# Minibinder variants against an aldehyde-activating protein

The target is the aldehyde-activating protein of a Rhodospirillaceae bacterium.

Target sequence: MICQKQLQGKYNALNFVNWKIAGGKMSEIAKGKCLCGRVKYNVKINEEPVYAGLCHCKDCQRYTGTAFASSLMVLKTDIEISGDLKFYGKVTDRGTIMKRGFCPNCGSNVLCKSEGWKKFYVLSAGTLDEPEVYKPSVNIYTRNAQPHALAAGDLRQFEGPMERQK

Starting binder: NKAEKADASKLITLEELDARLKLFIERIKKAKSEEEKQRVLNQFKANRDFYAESNEDFKKRFEKAYKEMKEYFEKNQ

Modelled complex:
Amino acid sequence: MICQKQLQGKYNALNFVNWKIAGGKMSEIAKGKCLCGRVKYNVKINEEPVYAGLCHCKDCQRYTGTAFASSLMVLKTDIEISGDLKFYGKVTDRGTIMKRGFCPNCGSNVLCKSEGWKKFYVLSAGTLDEPEVYKPSVNIYTRNAQPHALAAGDLRQFEGPMERQK
Amino acid sequence: NKAEKADASKLITLEELDARLKLFIERIKKAKSEEEKQRVLNQFKANRDFYAESNEDFKKRFEKAYKEMKEYFEKNQ
């Protein structure tokens, strides 16, 4: 929250610099796509999204094939999707059906829809062309978290491919 | 049944909600165009529809924030 407020202030006061940093994109249309590019979307990204978070539940681990889902909830009216998505429905621990969507050609996990939140899609933030528009603020289901998921910043870091450090 | 419906109010504390509501009020006051004001209101309503559907304390807090935003609109008309 503080970061979003600071960026807003910088945008208003430093138009030239904030033009490049924000790229006219902090409150504008962001784009995303699946790996093969057949599923694409344009989405309005707002500074206070309903929910942006990392979900460590086992279903999300299995859906993504990673330690957690990077999830961004958007209104269905704020996103335009082209291409074909296929969905797999499963009853959640809350008793509602979550339908998890993927590109049938390349398998990319693009978005989910829940019968518990009918006005929203849950976007897979890894499909965003510009990942900096995604600002998660919460970890949920941490009781299921893989140990390395909460300690990733403590690992050795390479800006590119792994290579010998001098 | 209402007991079986997802309860999004468990995803955020009242303190976190109050901080978010304060940001909506600040953004509406700083908005320089009707388009900006409408974007803030749309996001506010999305947060209300998501977080407050099953929580009366949350509903009251959204109502209070909406009243303050509306009073600001009327004052600056």
């Amino acid at each position: 929250m503080i970061c979003q407020k600071q960026l807003q202030g910088k945008y208003n006061a430093l138009n030239f610099v904030n033009w490049k940093i924000a790229g006219g994109k902090m409150s504008e249309i962001a784009k995303g796509k699946c790996l093969c590019g057949r599923v694409k979307y344009n989405v309005k990204i707002n500074e206070e999204p309903v929910y942006a978070g990392l979900c460590h539940c086992k279903d999300c681990q299995r859906y993504t094939g990673t330690a957690f889902a990077s999830s961004l909830m958007v209104l269905k009216t704020d996103i335009e999707i082209s291409g074909d998505l296929k969905f797999y429905g499963k009853v959640t621990d809350r008793g509602t059906i979550m339908k998890r969507g993927f590109c049938p050609n390349c398998g990319s996990n693009v978005l989910c829809k829940s019968e518990g939140w009918k006005k929203f899609y849950v976007l897979s933030a890894g499909t965003l062309d510009e990942p900096e528009v995604y600002k998660p603020s919460v970890n949920i289901y941490t009781r299921n978290a893989q140990p390395h998921a909460l300690a990733a910043g403590d690992l050795r870091q390479f800006e590119g491919p792994m290579e010998r450090q001098k | 049944n209402k007991a079986e419906k997802a309860d999004a109010s468990k995803l955020i504390t009242l303190e976190e909600l109050d901080a978010r509501l304060k940001l909506f009020i600040e953004r509406i006051k700083k908005a320089k165009s009707e388009e900006e004001k409408q974007r803030v209101l749309n996001q506010f309503k999305a947060n209300r529809d998501f977080y407050a559907e099953s929580n009366e304390d949350f509903k009251k807090r959204f109502e209070k924030a909406y009243k303050e935003m509306k009073e600001y609109f009327e004052k600056n008309q």

All structures and binding outcomes here are computed predictions, and none has been measured.

## Helix 1 beside target R94 and I140

Design 1 makes the change D7F in helix 1 of the starting binder, which has no reliable pose from which to read contacts. Predicted binding is greatly improved, and this becomes the incumbent. F7 rests against target R94 and I140, whose nonpolar portions probably suit a ring better than a carboxylate that is costly to bury.

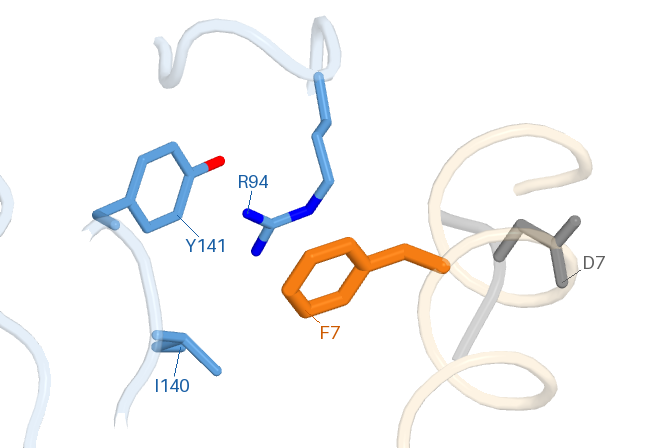
D7F, with the old side chain gray, the new one orange, and target R94, I140 and Y141 blue. Throughout, dashed lines are the polar contacts of just the one model drawn; some don't hold up in repeat predictions, and the text doesn't count them.

## Helices 2 and 3 along target K44 to V50

Design 2 is L23R+R39L. L23 in helix 2 grazes target E48, and R39 in helix 3 grazes target S27. It ranks higher, and both changes carry forward. R23 forms a salt bridge with target E48, while binder R27 loses its own, and L39 only brushes target K44. The new charge pair is a plausible cause, though neither change is tested alone.

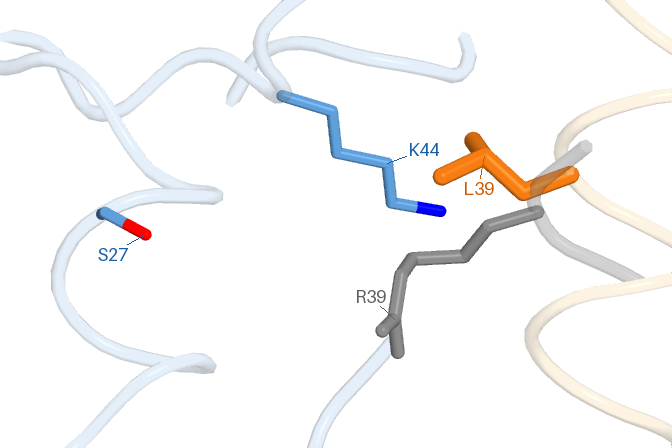
R39L beside target S27 and K44.

Design 3 is Q43I+N47M+M69L. Q43 touches target N46 and hydrogen-bonds to the I45 backbone, N47 bonds to the backbone of target E48, and M69 has no lasting contact. Predicted binding is reduced. The pose shifts, with I43 against target N46, M47 against target V50 and L69 still unengaged. Giving up both backbone hydrogen bonds may cost more than the nonpolar contacts return.

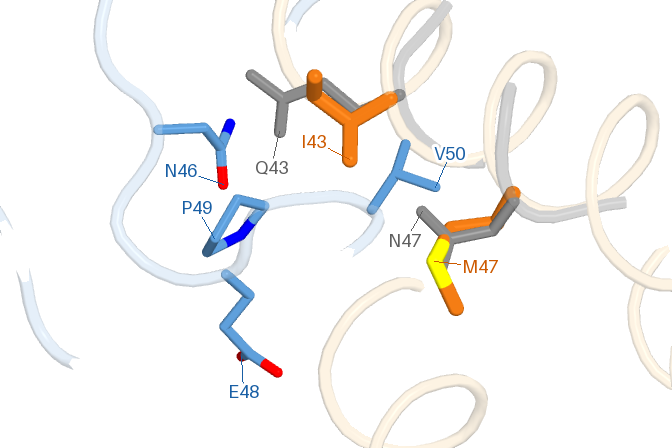
Q43I+N47M near target N46, E48 and V50, with the old binder overlaid on the new pose.

Design 4, N1S+D49P, replaces N1, which lies against target T96, and D49, which pairs with target K119. It ranks lower. In a shifted pose, S1 makes only glancing contacts and P49 meets target F120. The salt bridge is gone, and proline probably also distorts helix 3.

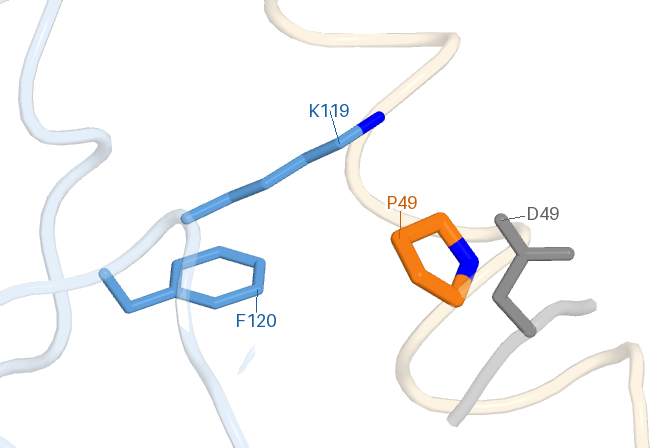
D49P with target K119 and F120.

Design 5 is K10S+L39R+Q43I. Binder K10 has no steady partner, L39 brushes target K44, and Q43 engages target I45 and N46. Predicted binding is improved, making this the incumbent. The pose moves, and R39 now lies along target K44, bonds to the I45 backbone and forms a salt bridge with D78. I43 touches target N46 and E48, while S10 stays free. The arginine's reach and charge offer a likely, though unisolated, explanation.

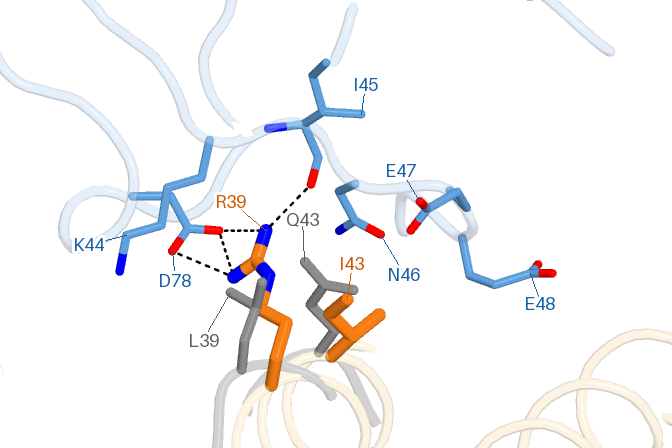
L39R+Q43I with target K44 through E48 and D78.

Design 6 is L11M+R39A+I43T. L11 sits on target Y51 and I140, R39 engages target K44, I45 and D78, and I43 meets target N46 and E48. It ranks below the incumbent. M11 and T43 keep the same neighbours, and T43 adds a hydrogen bond to target N46, but the pose shifts and A39 only skims target M26 and S27. Losing the arginine's network probably outweighs the added bond.

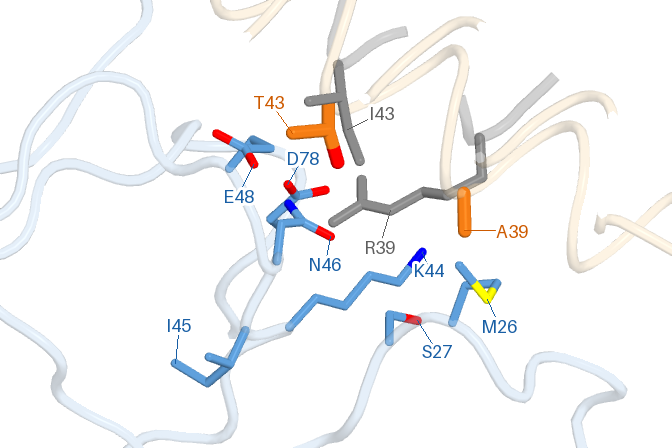
R39A+I43T among target M26, S27, K44, N46, E48 and D78.

## The nonpolar patch around target M73, L75 and F120

Design 7, F7Y+F24R+F50V, alters three rings. F7 contacts target R94, W117, I140 and Y141; F24 touches target E48; F50 covers target V50, M73, W117 and F120. Predicted binding is reduced. Y7 loses target Y141, and the binder's new valine misses target M73. R24 pairs with target E47 and E48, but binder R20 loses its E48 bridge. Poorer packing and competition between arginines may both contribute.

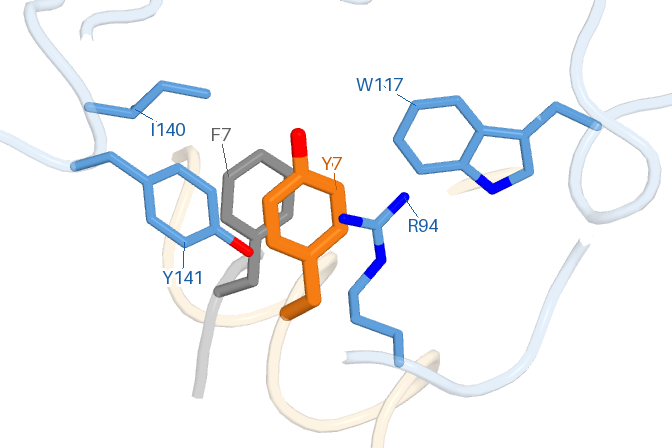
F7Y with target R94, W117, I140 and Y141.

Design 8 is E35Q+A46R, where E35 grazes target K10 and A46 sits against target L75 and F120. It ranks far lower. Q35 brushes target G23 and K25. R46 keeps target L75 and pairs with D78, but approaches the positive K44, and the pose shifts. Bulk and repulsion at a site that fits alanine are the likely problem.

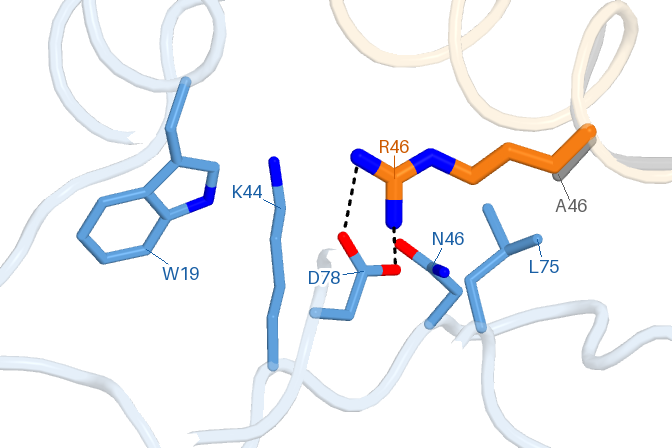
A46R near target K44, L75 and D78, with the old binder overlaid on the new pose.

## The acidic loop at target E47 and E48

Design 9 is R20K+I43E. R20 lies against target E48, pairs with its charge and bonds to the P49 backbone, while I43 touches target N46 and E48. Predicted binding is essentially unchanged, so the incumbent stays. K20 preserves both polar links, and E43 bonds to the backbone of target E47 and E48. As the pose shifts, binder R39 loses its packing with target K44 and its D78 bridge, so gains and losses may cancel.

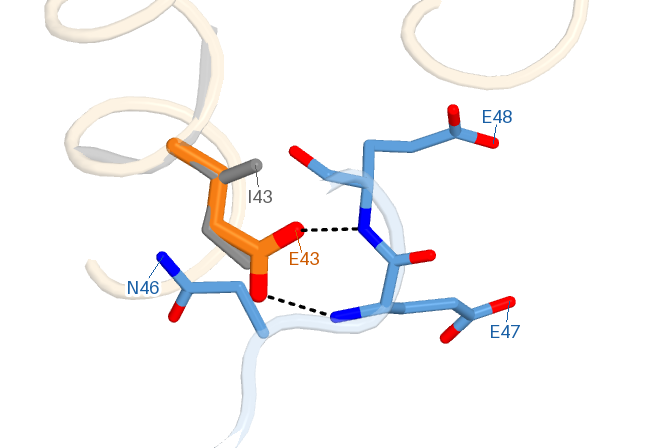
I43E near target N46, E47 and E48, with the old binder overlaid on the new pose.

Design 10 makes I43Q alone, replacing the isoleucine against target N46 and E48. It ranks about level and is not carried forward. Q43 hydrogen-bonds to target I45 and E47, while in the shifted pose binder R39 trades target K44 and I45 for E28. Position 43 appears to accept either modest packing or hydrogen bonding.

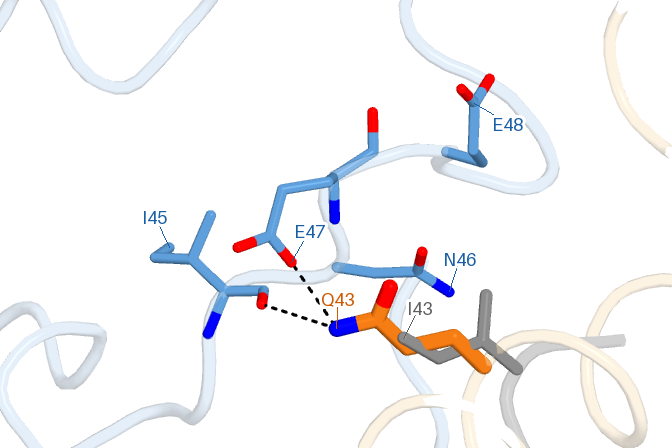
I43Q with target I45 through E48.

Design 11 is N1Q+R20M+I43R. N1 bonds to the backbone of target R94, R20 holds target E48 and P49, and I43 meets target N46 and E48. Predicted binding is sharply reduced. Q1 has no steady partner, and M20 only grazes target E48. R43 pairs with target D78, as the pose moves and binder R39 leaves target K44 and I45. Losing the polar links at 20 and crowding R39 with another arginine could both matter.

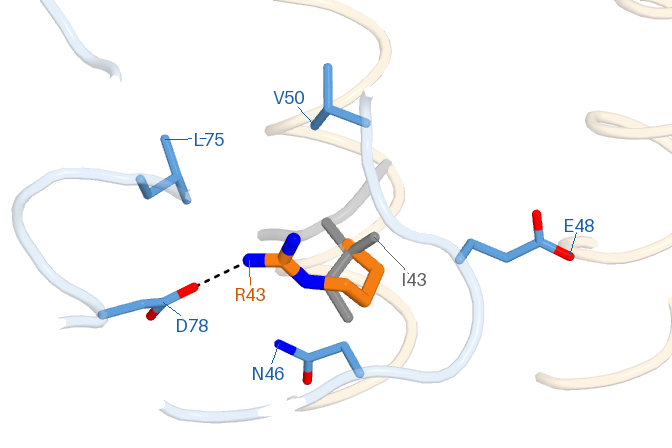
I43R with target N46, E48, L75 and D78.

Design 12, R20Y+R23Y, replaces both arginines that pair with target E48. It ranks far below the incumbent. No reliable pose emerges, so new contacts cannot be assigned. The acidic loop probably needs positive charge that tyrosines cannot supply.

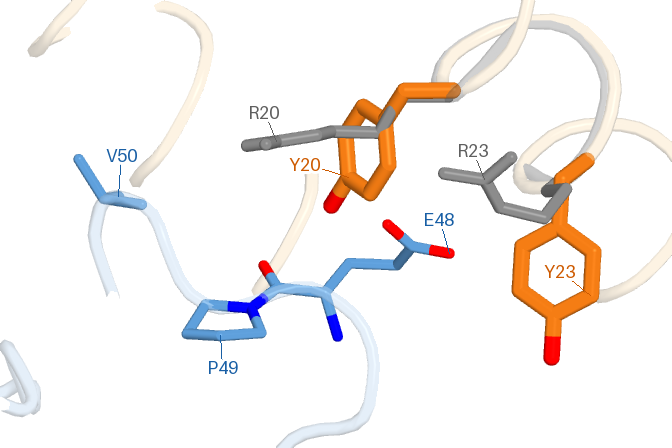
R20Y+R23Y overlaid on the earlier design's pose, beside target E48, P49 and V50.

## Helix 3 and the rim near target W19

Design 13 is L11R+R23Y+E35W. L11 rests on target Y51 and I140, R23 pairs with target E48, and E35 grazes target K10. Predicted binding is greatly reduced, and the binder cannot be placed with confidence. Putting charge on a nonpolar patch while removing a salt bridge could explain this, but the tryptophan's role is unknown.

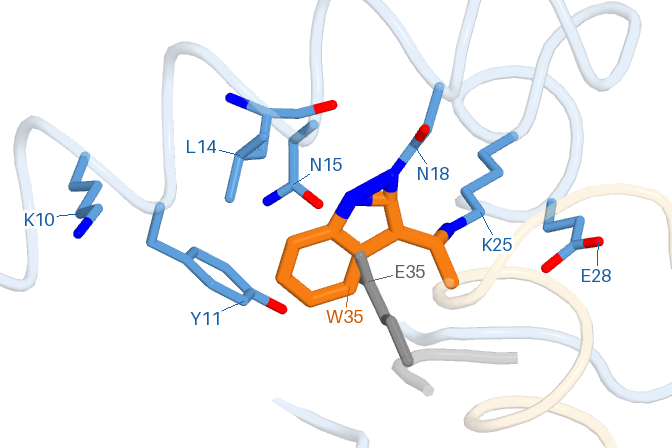
E35W with target K10, Y11, L14, N18 and K25.

Design 14 is E35F+N42E+I43Q. E35 has only slight contact with target K10, as N42 does with target L75 and D78, while I43 meets target N46 and E48. It ranks higher and becomes the incumbent. F35 settles on target W19, A22, G23 and G24, Q43 bonds to target E47, and E42 sits near the like-charged target D78. Since I43Q alone is neutral and E42 looks unfavorable, the new aromatic contact is the likeliest source of the gain.

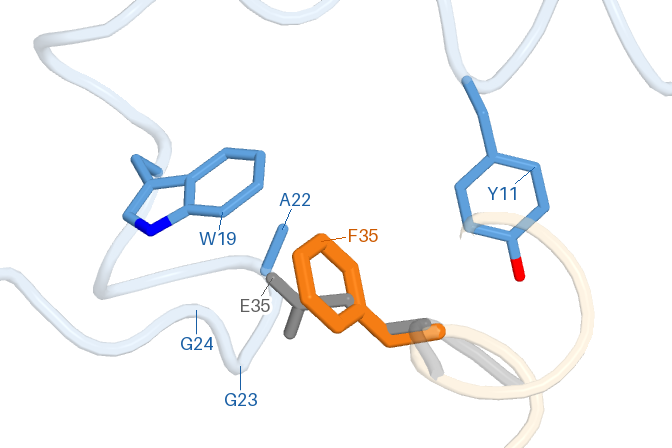
E35F near target W19, A22, G23 and G24, with the old binder overlaid on the new pose.

Design 15 is A3V+R23V+Q43F. A3 touches target R94, R23 pairs with target E48, and Q43 engages target N46 and E47. Predicted binding is strongly reduced. V3 loses contact, V23 and F43 offer only packing, and binder R20 also loses its bridge to target E48. The acidic loop is probably left short of polar partners.

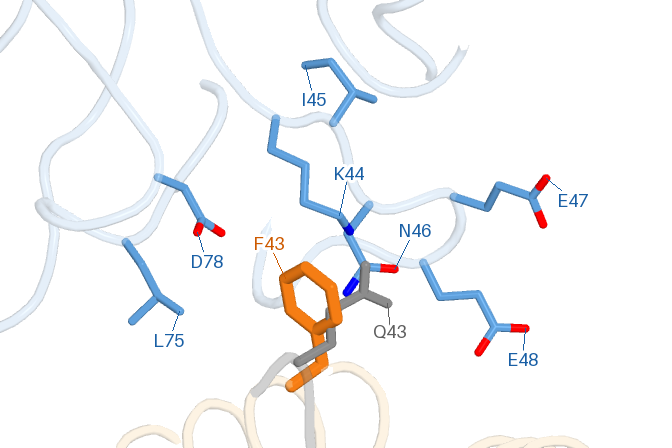
Q43F with target K44 through E48, L75 and D78.

Design 16, E34S+Y66F, changes two residues without lasting target contacts. Predicted binding is about unchanged, and the incumbent remains. Neither replacement engages the target, which probably explains the indifference.

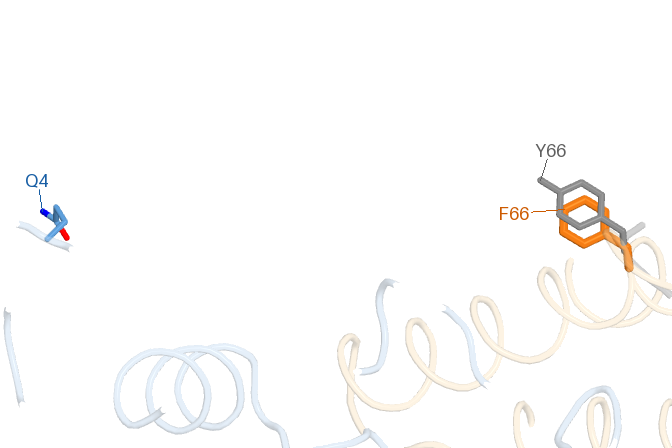
Y66F with target Q4.

Design 17 is Q38E+R39I+N47Y. Q38 has no steady partner, R39 engages target K44, I45 and D78, and N47 touches target V50 and bonds to the E48 backbone. It ranks far lower. E38 stays free, I39 meets target W19, and Y47 spreads over target E48 to V50, bonding to the P49 backbone. Binder Q43 loses its bond to target E47. The added packing apparently cannot replace the original polar network.

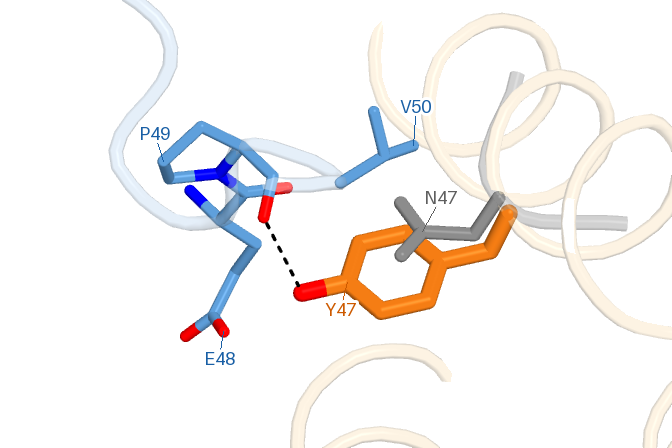
N47Y with target E48, P49 and V50.

## The whole interface

Design 14 is the best overall and ranks far above the start, from which it differs by D7F+K10S+L23R+E35F+N42E.

Final binder: NKAEKAFASSLITLEELDARLKRFIERIKKAKSEFEKQRVLEQFKANRDFYAESNEDFKKRFEKAYKEMKEYFEKNQ

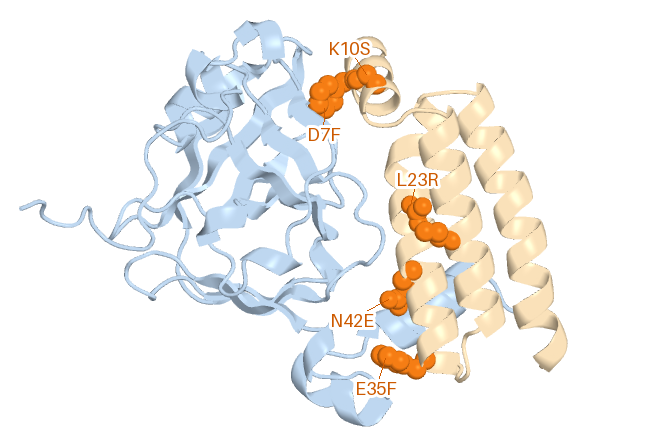
The final complex, with the target pale blue, the binder pale orange and side chains that differ from the start as orange spheres.

The predictions favor nonpolar anchors around a polar centre. The clearest is binder F7 on target R94, W117 and I140, the only gain traced to a single change. Combined changes support L11 on target Y51 and I140, F35 beside target W19, a small A46 against target L75, and F50 over target V50, M73, W117 and F120.

At the target's acidic loop, they favor positive side chains at binder positions 20 and 23, with lysine apparently tolerated at 20. They also favor R39 reaching toward target D78, N47 bonding to the loop backbone, and D49 pairing with target K119. Binder position 43 accepts glutamine or isoleucine, and apparently glutamate.

Predicted binding is reduced in designs that strip the acidic loop of polar partners, put arginine at 11, 24, 43 or 46, shrink F50 or insert proline into helix 3. These are the changes to avoid, although each is seen only alongside others.